The target is arsenate reductase from Roseobacteraceae: MITLWHNPRCSKSRQTLGLIEQAKVDVTIRRYMDDAPTKAELLAASKALGLRPIDMMRTGEAKFKELNLSKTSSDDDLLRAMAEFPVLIERPIAFKGTAAIIGRPPEAIKPLWAGGASR

The starting binder is: GSNAEELWRLMMEMAAAKTDEAKARILREMERVAKRAGMSEEDVKEFLRLIRELFSRAAKGEIEFDDVEMELFEAFPALEKYFPEYNQ

The two are predicted to dock like this:
């Protein structure tokens, strides 16, 4: 079971979903722009990605500059900003178990179902 | 496929287009898709104007190519009724 934080207005998000569907892997879609992740969910995503909150953000987004955010902003401030303004969240993010991968490029998510060697 | 699926393909082709001739061909295909989706002549003109503007800005690095569709629907919300898959 994969959970995908999906934006249908983003081509990479659509391509990533297409790969999951082509692999016939069960997927649950989170329309995160309309159903914003909580601060707690974003912290969990940061840990699953192995990324600091700043590294899972769209820092080129106008809202980022409007909020005076930067690399020196606290993780708490960054998580709160993403929860309030989900446009700041990099997309797509695919989750399986405790692991997550940003689908940039879309093919980067394939290890989530093509796992390690079985032995 | 659906009108939205054709537009998705054309958006990707436009992002990758290297020549003015390719861009012009893709715009003509986008026009055909818009008309088939039921857009009025006025809406088709505005749709194509925005497409040209947004891809020009993306080519200059002012916005990212995969943000063009978000910017398009923000500037022209009426498109949601012609391409509802962009909300699904």
């Amino acid at each position: 079971m994969i959970t995908l934080w999906h934006n249908p207005r983003c081509s990479k998000s659509r391509q990533t979903l297409g790969l999951i569907e082509q692999a016939k892997v069960d997927v649950t879609i989170r329309r995160y722009m309309d159903d914003a992740p909580t601060k707690a969910e974003l912290l969990a995503a940061s840990k699953a990605l192995g990324l600091r909150p700043i590294d899972m953000m769209r820092t080129g987004e106008a809202k980022f500059k409007e909020l005076n955010l930067s690399k020196t902003s606290s993780d708490d401030d960054l998580l709160r900003a993403m929860a309030e303004f989900p446009v700041l969240i990099e997309r797509p993010i695919a989750f399986k178990g405790t692991a997550a991968i940003i689908g940039r490029p879309p093919e980067a998510i394939k290890p989530l179902w093509a796992g390690g060697a079985s032995r | 496929g659906s009108n939205a699926e054709e537009l998705w393909r054309l958006m990707m082709e436009m992002a990758a287009a290297k020549t003015d001739e390719a861009k012009a061909r893709i715009l003509r295909e986008m026009e055909r898709v818009a008309k088939r989706a039921g857009m009025s002549e006025e809406d088709v003109k505005e749709f194509l104007r925005l497409i040209r503007e947004l891809f020009s800005r993306a080519a200059k690095g002012e916005i990212e190519f995969d943000d063009v569709e978000m910017e398009l629907f923000e500037a022209f919300p009426a498109l949601e009724k012609y391409f509802p898959e962009y909300n699904q």

All structures and binding effects described here are computed predictions, not measurements.

Q: Does the replacement D67->E make the design a weaker binder?

A: Yes, it is predicted to be weaker. D67, in the binder's fourth helix, forms salt bridges with target R58 and R91. Glutamate keeps the bridge to R58, loses R91 and sits near the target's negatively charged E61, which suggests that the longer side chain misplaces the charge. Binder M12 also loses touch with target Q15. The starting design remains the parent sequence.

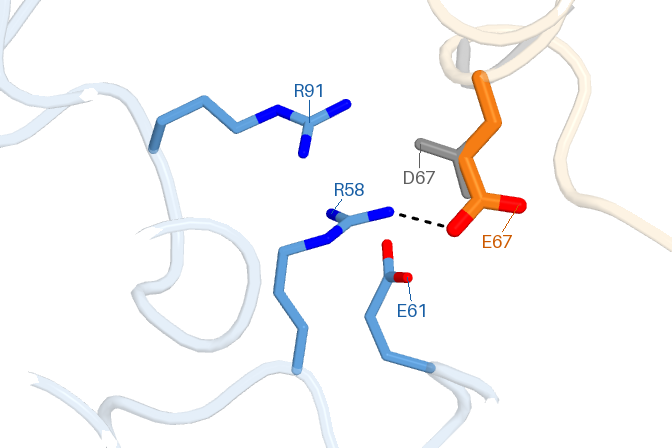
D67->E beside target R58, E61 and R91, with the old side chain gray, the new one orange and target residues blue. The close-ups each come from a single predicted structure, whose polar contacts are dashed; some don't hold up in repeat predictions, and the text doesn't count them.

Q: Up, down or flat: where does F73->W + Y86->L take binding?

A: Far down, by prediction. In the parent sequence, F73 in helix 4 and Y86 in the tail both rest against target R9, and Y86 adds a backbone hydrogen bond to it. This candidate cannot be placed reliably on the target, and it does not separate the effects of its two replacements. Neither is kept.

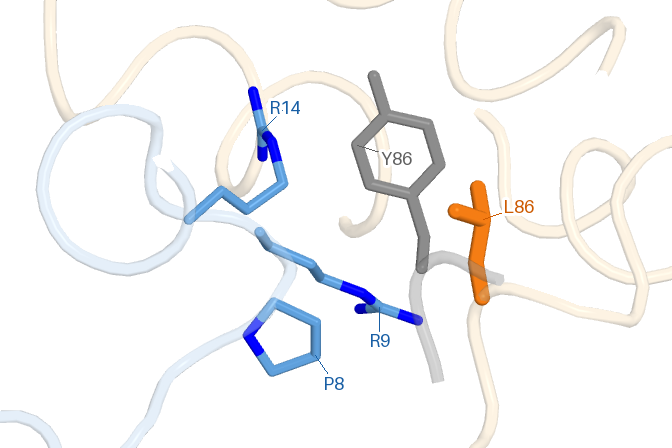
Y86->L laid onto the parent's pose, with target P8, R9 and R14.

Q: Is binding preserved, improved or reduced after W8->F + M12->E?

A: Improved in the model, and this becomes the parent sequence. Both positions lie in the binder's first helix. F8 leans on target R14 as the tryptophan does, while E12 trades methionine's packing against target Q15 for glancing contact with S11, R14 and Q15. An acid may suit the positive charge nearby, but the contacts do not clearly explain the gain, and neither replacement can take sole credit.

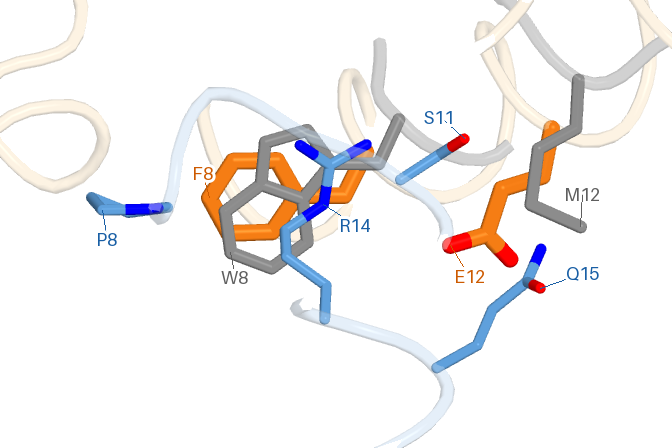
W8->F + M12->E with target P8, S11, R14 and Q15.

Q: Does Y86->L alone strengthen or weaken the complex?

A: It is predicted to weaken it greatly. Binder Y86 offers target R9 packing and a backbone hydrogen bond, whereas the leucine candidate has no trustworthy bound arrangement. A flat aromatic ring is a good partner for arginine, and a branched aliphatic side chain is probably a poor substitute here.

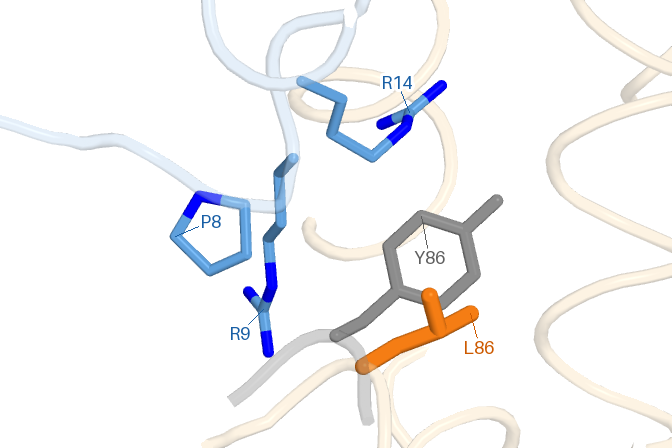
Y86->L superimposed on the parent's pose, near target P8, R9 and R14.

Q: Is the binder any weaker with only F73->W?

A: Yes, much weaker by prediction. Tryptophan still lies against target R9, as phenylalanine does, but binder D66 loses its packing with target C10. The larger ring may nudge the binder out of position. Each half of the earlier pair is therefore unfavorable by itself.

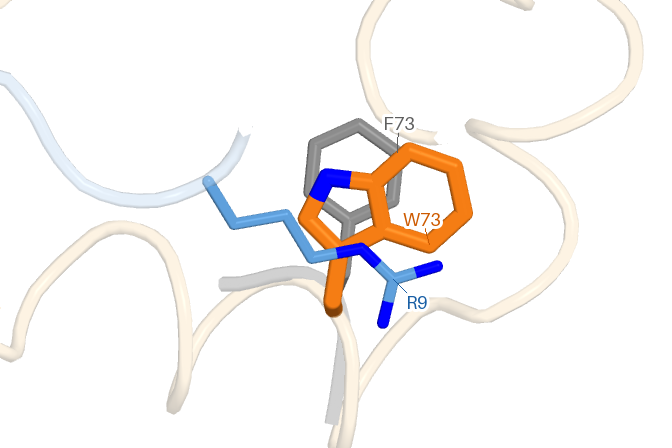
F73->W next to target R9.

Q: With E85->A + Q88->H, is binding up, down or flat?

A: Computed binding is sharply down. In the binder's tail, A85 presses on target P8, which E85 only grazes, and position 88 exchanges a backbone hydrogen bond to target R31 for contact with L17.

Elsewhere, target R9 gains a salt bridge from binder E69 and a backbone hydrogen bond from F83, but loses M70's packing and Y86's backbone bond. Binder D66 parts from target C10, and binder E71 approaches the like charge of target E61. The interface seems to shift as a whole, though either replacement could be responsible.

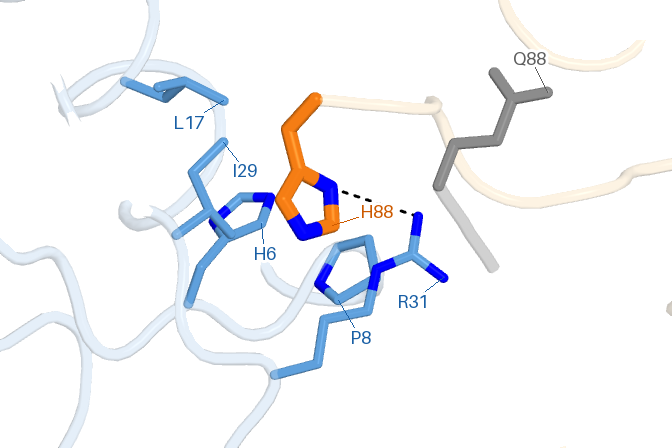
Q88->H, with the old binder laid onto the new pose, among target H6, P8, L17, I29 and R31.

Q: On the current parent sequence, does D67->E preserve, improve or reduce binding?

A: It reduces predicted binding by a wide margin. The longer acid again holds target R58, lets go of R91 and lies close to E61. New packing between binder E12 and target Q15 apparently cannot compensate.

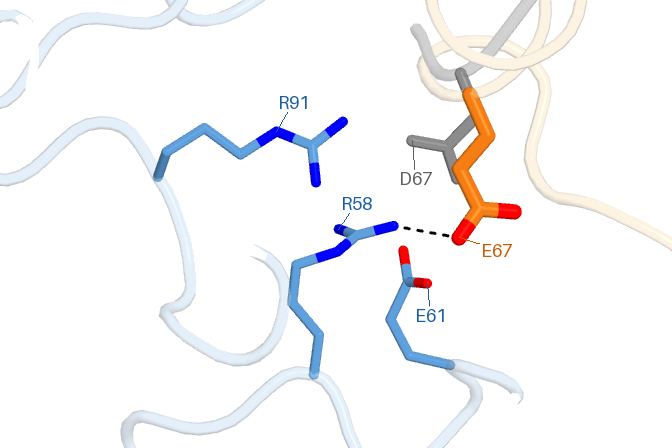
D67->E with target R58, E61 and R91.

Q: Is the complex stronger or weaker with N87->Q?

A: Stronger in the model, so the replacement joins the parent sequence. This tail position keeps its backbone hydrogen bond to target R31 and gives up a hydrogen bond to R9. Meanwhile, binder Q88 settles against target R9 and M33. The benefit plausibly comes through that neighbor, a reason to look beyond the residue being replaced.

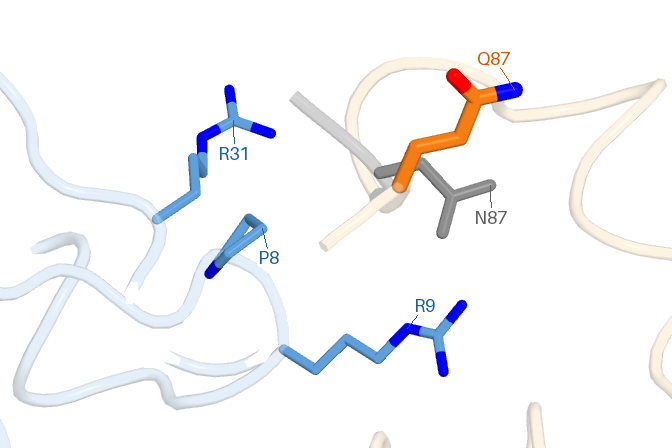
N87->Q near target P8, R9 and R31.

Q: Would D66->H give a weaker binder?

A: Yes, the prediction is far weaker. D66, in the loop just before the binder's fourth helix, touches target C10, makes a backbone hydrogen bond to R91 and forms a salt bridge with R104. With histidine, no dependable pose emerges. A bulkier, mostly neutral ring probably cannot stand in for a small acid among these arginines.

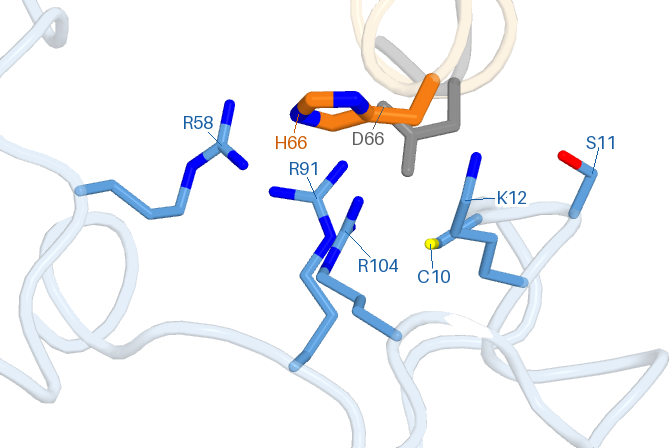
D66->H laid onto the parent's pose, with target C10, S11, K12, R58, R91 and R104.

Q: Up, down or flat for M70->K?

A: Steeply down, as modelled. M70 in the binder's fourth helix lies against target R9, while the lysine candidate's placement is uncertain. Putting a positive charge beside an arginine is a likely cause.

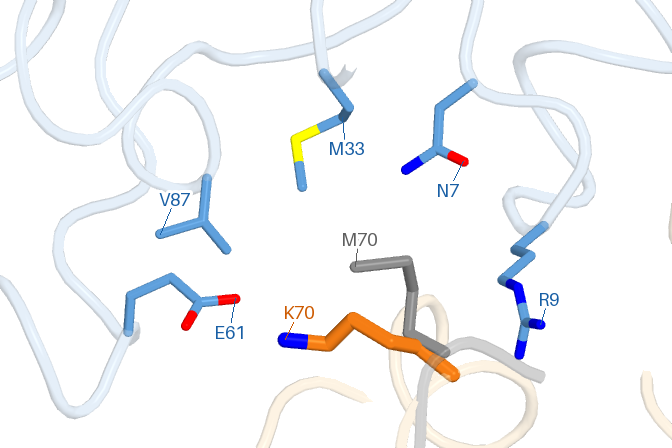
M70->K among target N7, R9, M33, E61 and V87.

Q: Following D67->L, is binding preserved, improved or reduced?

A: It is expected to be greatly reduced. Binder D67 bridges to target R58 and R91, and leucine only brushes them. The aspartate is itself near target E61 in this parent's model, but its salt bridges appear to be worth much more than relief from that repulsion.

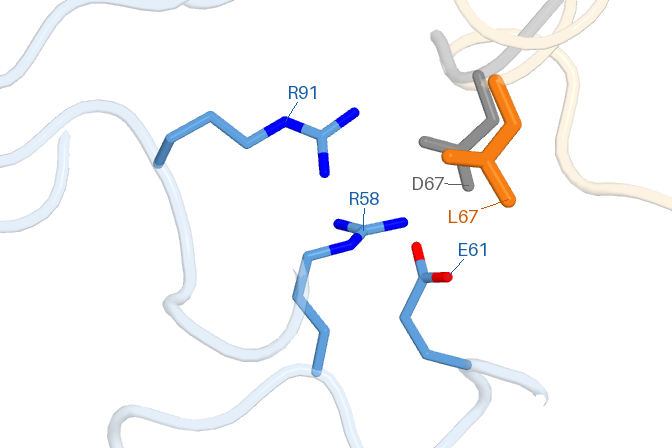
D67->L beside target R58, E61 and R91.

Q: Does E12->D strengthen or weaken the complex?

A: Neither: predicted binding is about the same, and E12 stays. In the current parent sequence, E12 forms a salt bridge with target R14 and touches Q15. Aspartate keeps the bridge without the Q15 contact, suggesting that charge matters more than reach here.

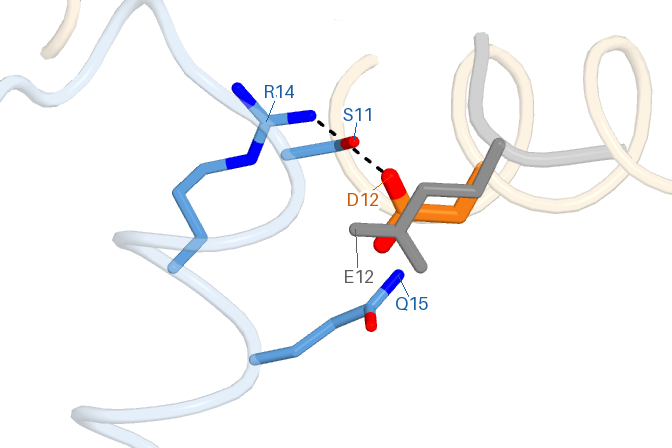
E12->D with target S11, R14 and Q15.

Q: Does E69->D + Q88->E leave the binder weaker?

A: Yes, far weaker according to the model. In the parent sequence, E69 in helix 4 contacts target R9 and bridges to R14, while Q88 rests on target R9 and M33. The candidate has no reliable pose to inspect. Shortening one acid could strain its bridge, and adding another could disturb the tail's packing, but the effects cannot be separated.

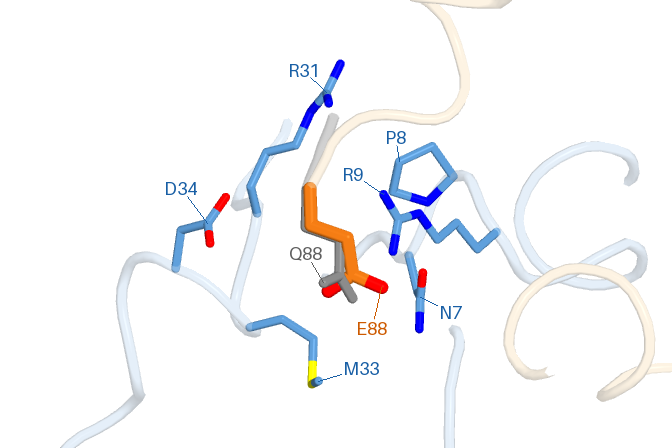
Q88->E with target N7, P8, R9, R31, M33 and D34.

Q: Does M70->D send binding up or down, or leave it flat?

A: Down, by prediction. Aspartate retains methionine's contact with target R9 and adds a hydrogen bond to target N7 and a salt bridge with R91, so the contacts do not explain the loss. One possibility is that stripping water from the charge costs more than the new bonds repay. Together with the lysine candidate, this points to a preference for an uncharged side chain.

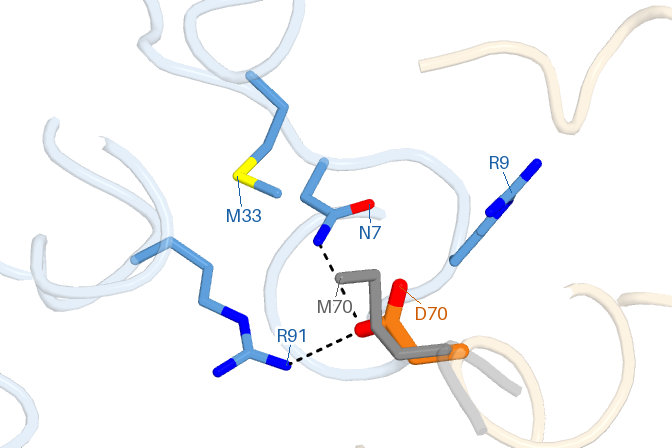
M70->D among target N7, R9, M33 and R91.

Q: Is binding preserved, improved or reduced by Q88->F?

A: Predicted binding is improved, and F88 enters the parent sequence. Glutamine at the binder's last position contacts target R9 and M33. Phenylalanine keeps these and also reaches target N7 and D34, so its broad ring probably covers this patch more fully.

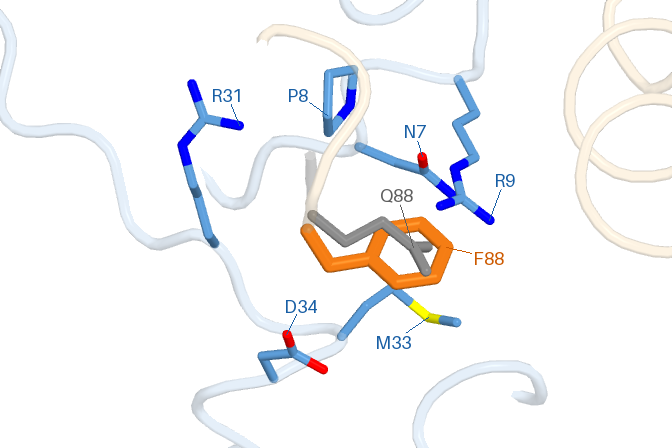
Q88->F with target N7, P8, R9, R31, M33 and D34.

Q: Does E80->K make the complex stronger or weaker?

A: Much weaker, as computed. E80 in the binder's fifth helix forms a salt bridge with target R9, and the lysine candidate finds no convincing placement. Reversing the charge presumably turns attraction into repulsion.

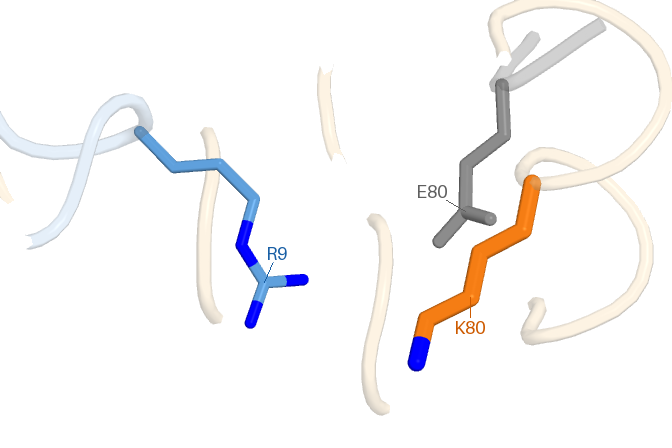
E80->K next to target R9.

Q: With Q87 and F88 in the binder, does D67->E weaken it?

A: Yes, the predicted loss is large. Binder D67 still bridges to target R58 and R91, while the glutamate candidate's pose is now too uncertain to interpret. Glutamate falls short on three different parent sequences, which suggests that this position needs aspartate's length as well as its charge.

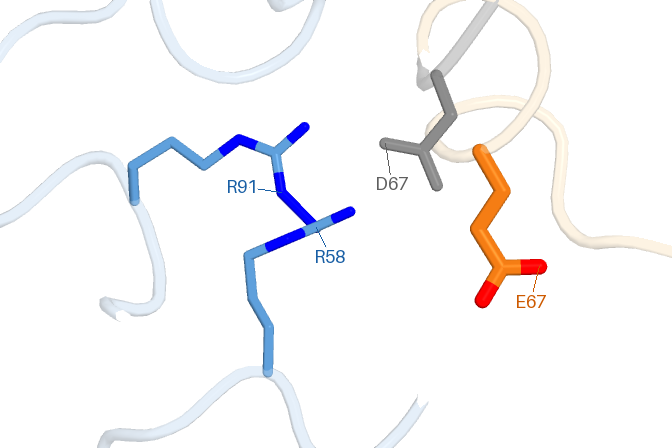
D67->E beside target R58 and R91.

The best design carries W8->F + M12->E + N87->Q + Q88->F. It has a confidently modelled interface and is predicted to bind far better than the start.

Its sequence is: GSNAEELFRLMEEMAAAKTDEAKARILREMERVAKRAGMSEEDVKEFLRLIRELFSRAAKGEIEFDDVEMELFEAFPALEKYFPEYQF

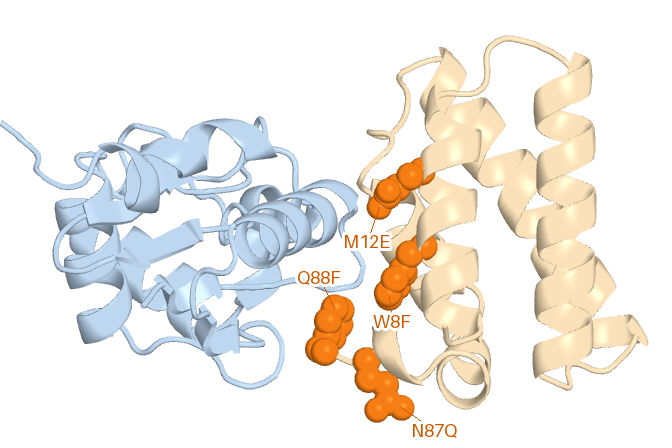
The final complex, with the target pale blue, the binder pale orange and side chains that differ from the start as orange spheres.

The predictions favor a binder that meets this target's arginines with well-placed acids. Binder D66 pairs with target R104, D67 with R58 and R91, E80 with R9, and E12 and E69 with R14. Position 67 favors aspartate specifically, whereas position 12 accepts either acid.

They also favor nonpolar and aromatic packing around target R9, supplied by binder M70, F73, Y86 and F88, with F88 extending to target N7, M33 and D34. Glutamine is preferred to asparagine at binder position 87, where it keeps a backbone hydrogen bond to target R31. Binder F8 rests on target R14, though its contribution is never isolated.

The binder replacements to avoid, on these predictions, are either charge at 70, histidine at 66, glutamate or leucine at 67, and lysine at 80. Ring shape appears to matter too: keep phenylalanine rather than the larger tryptophan at 73, and tyrosine rather than leucine at 86.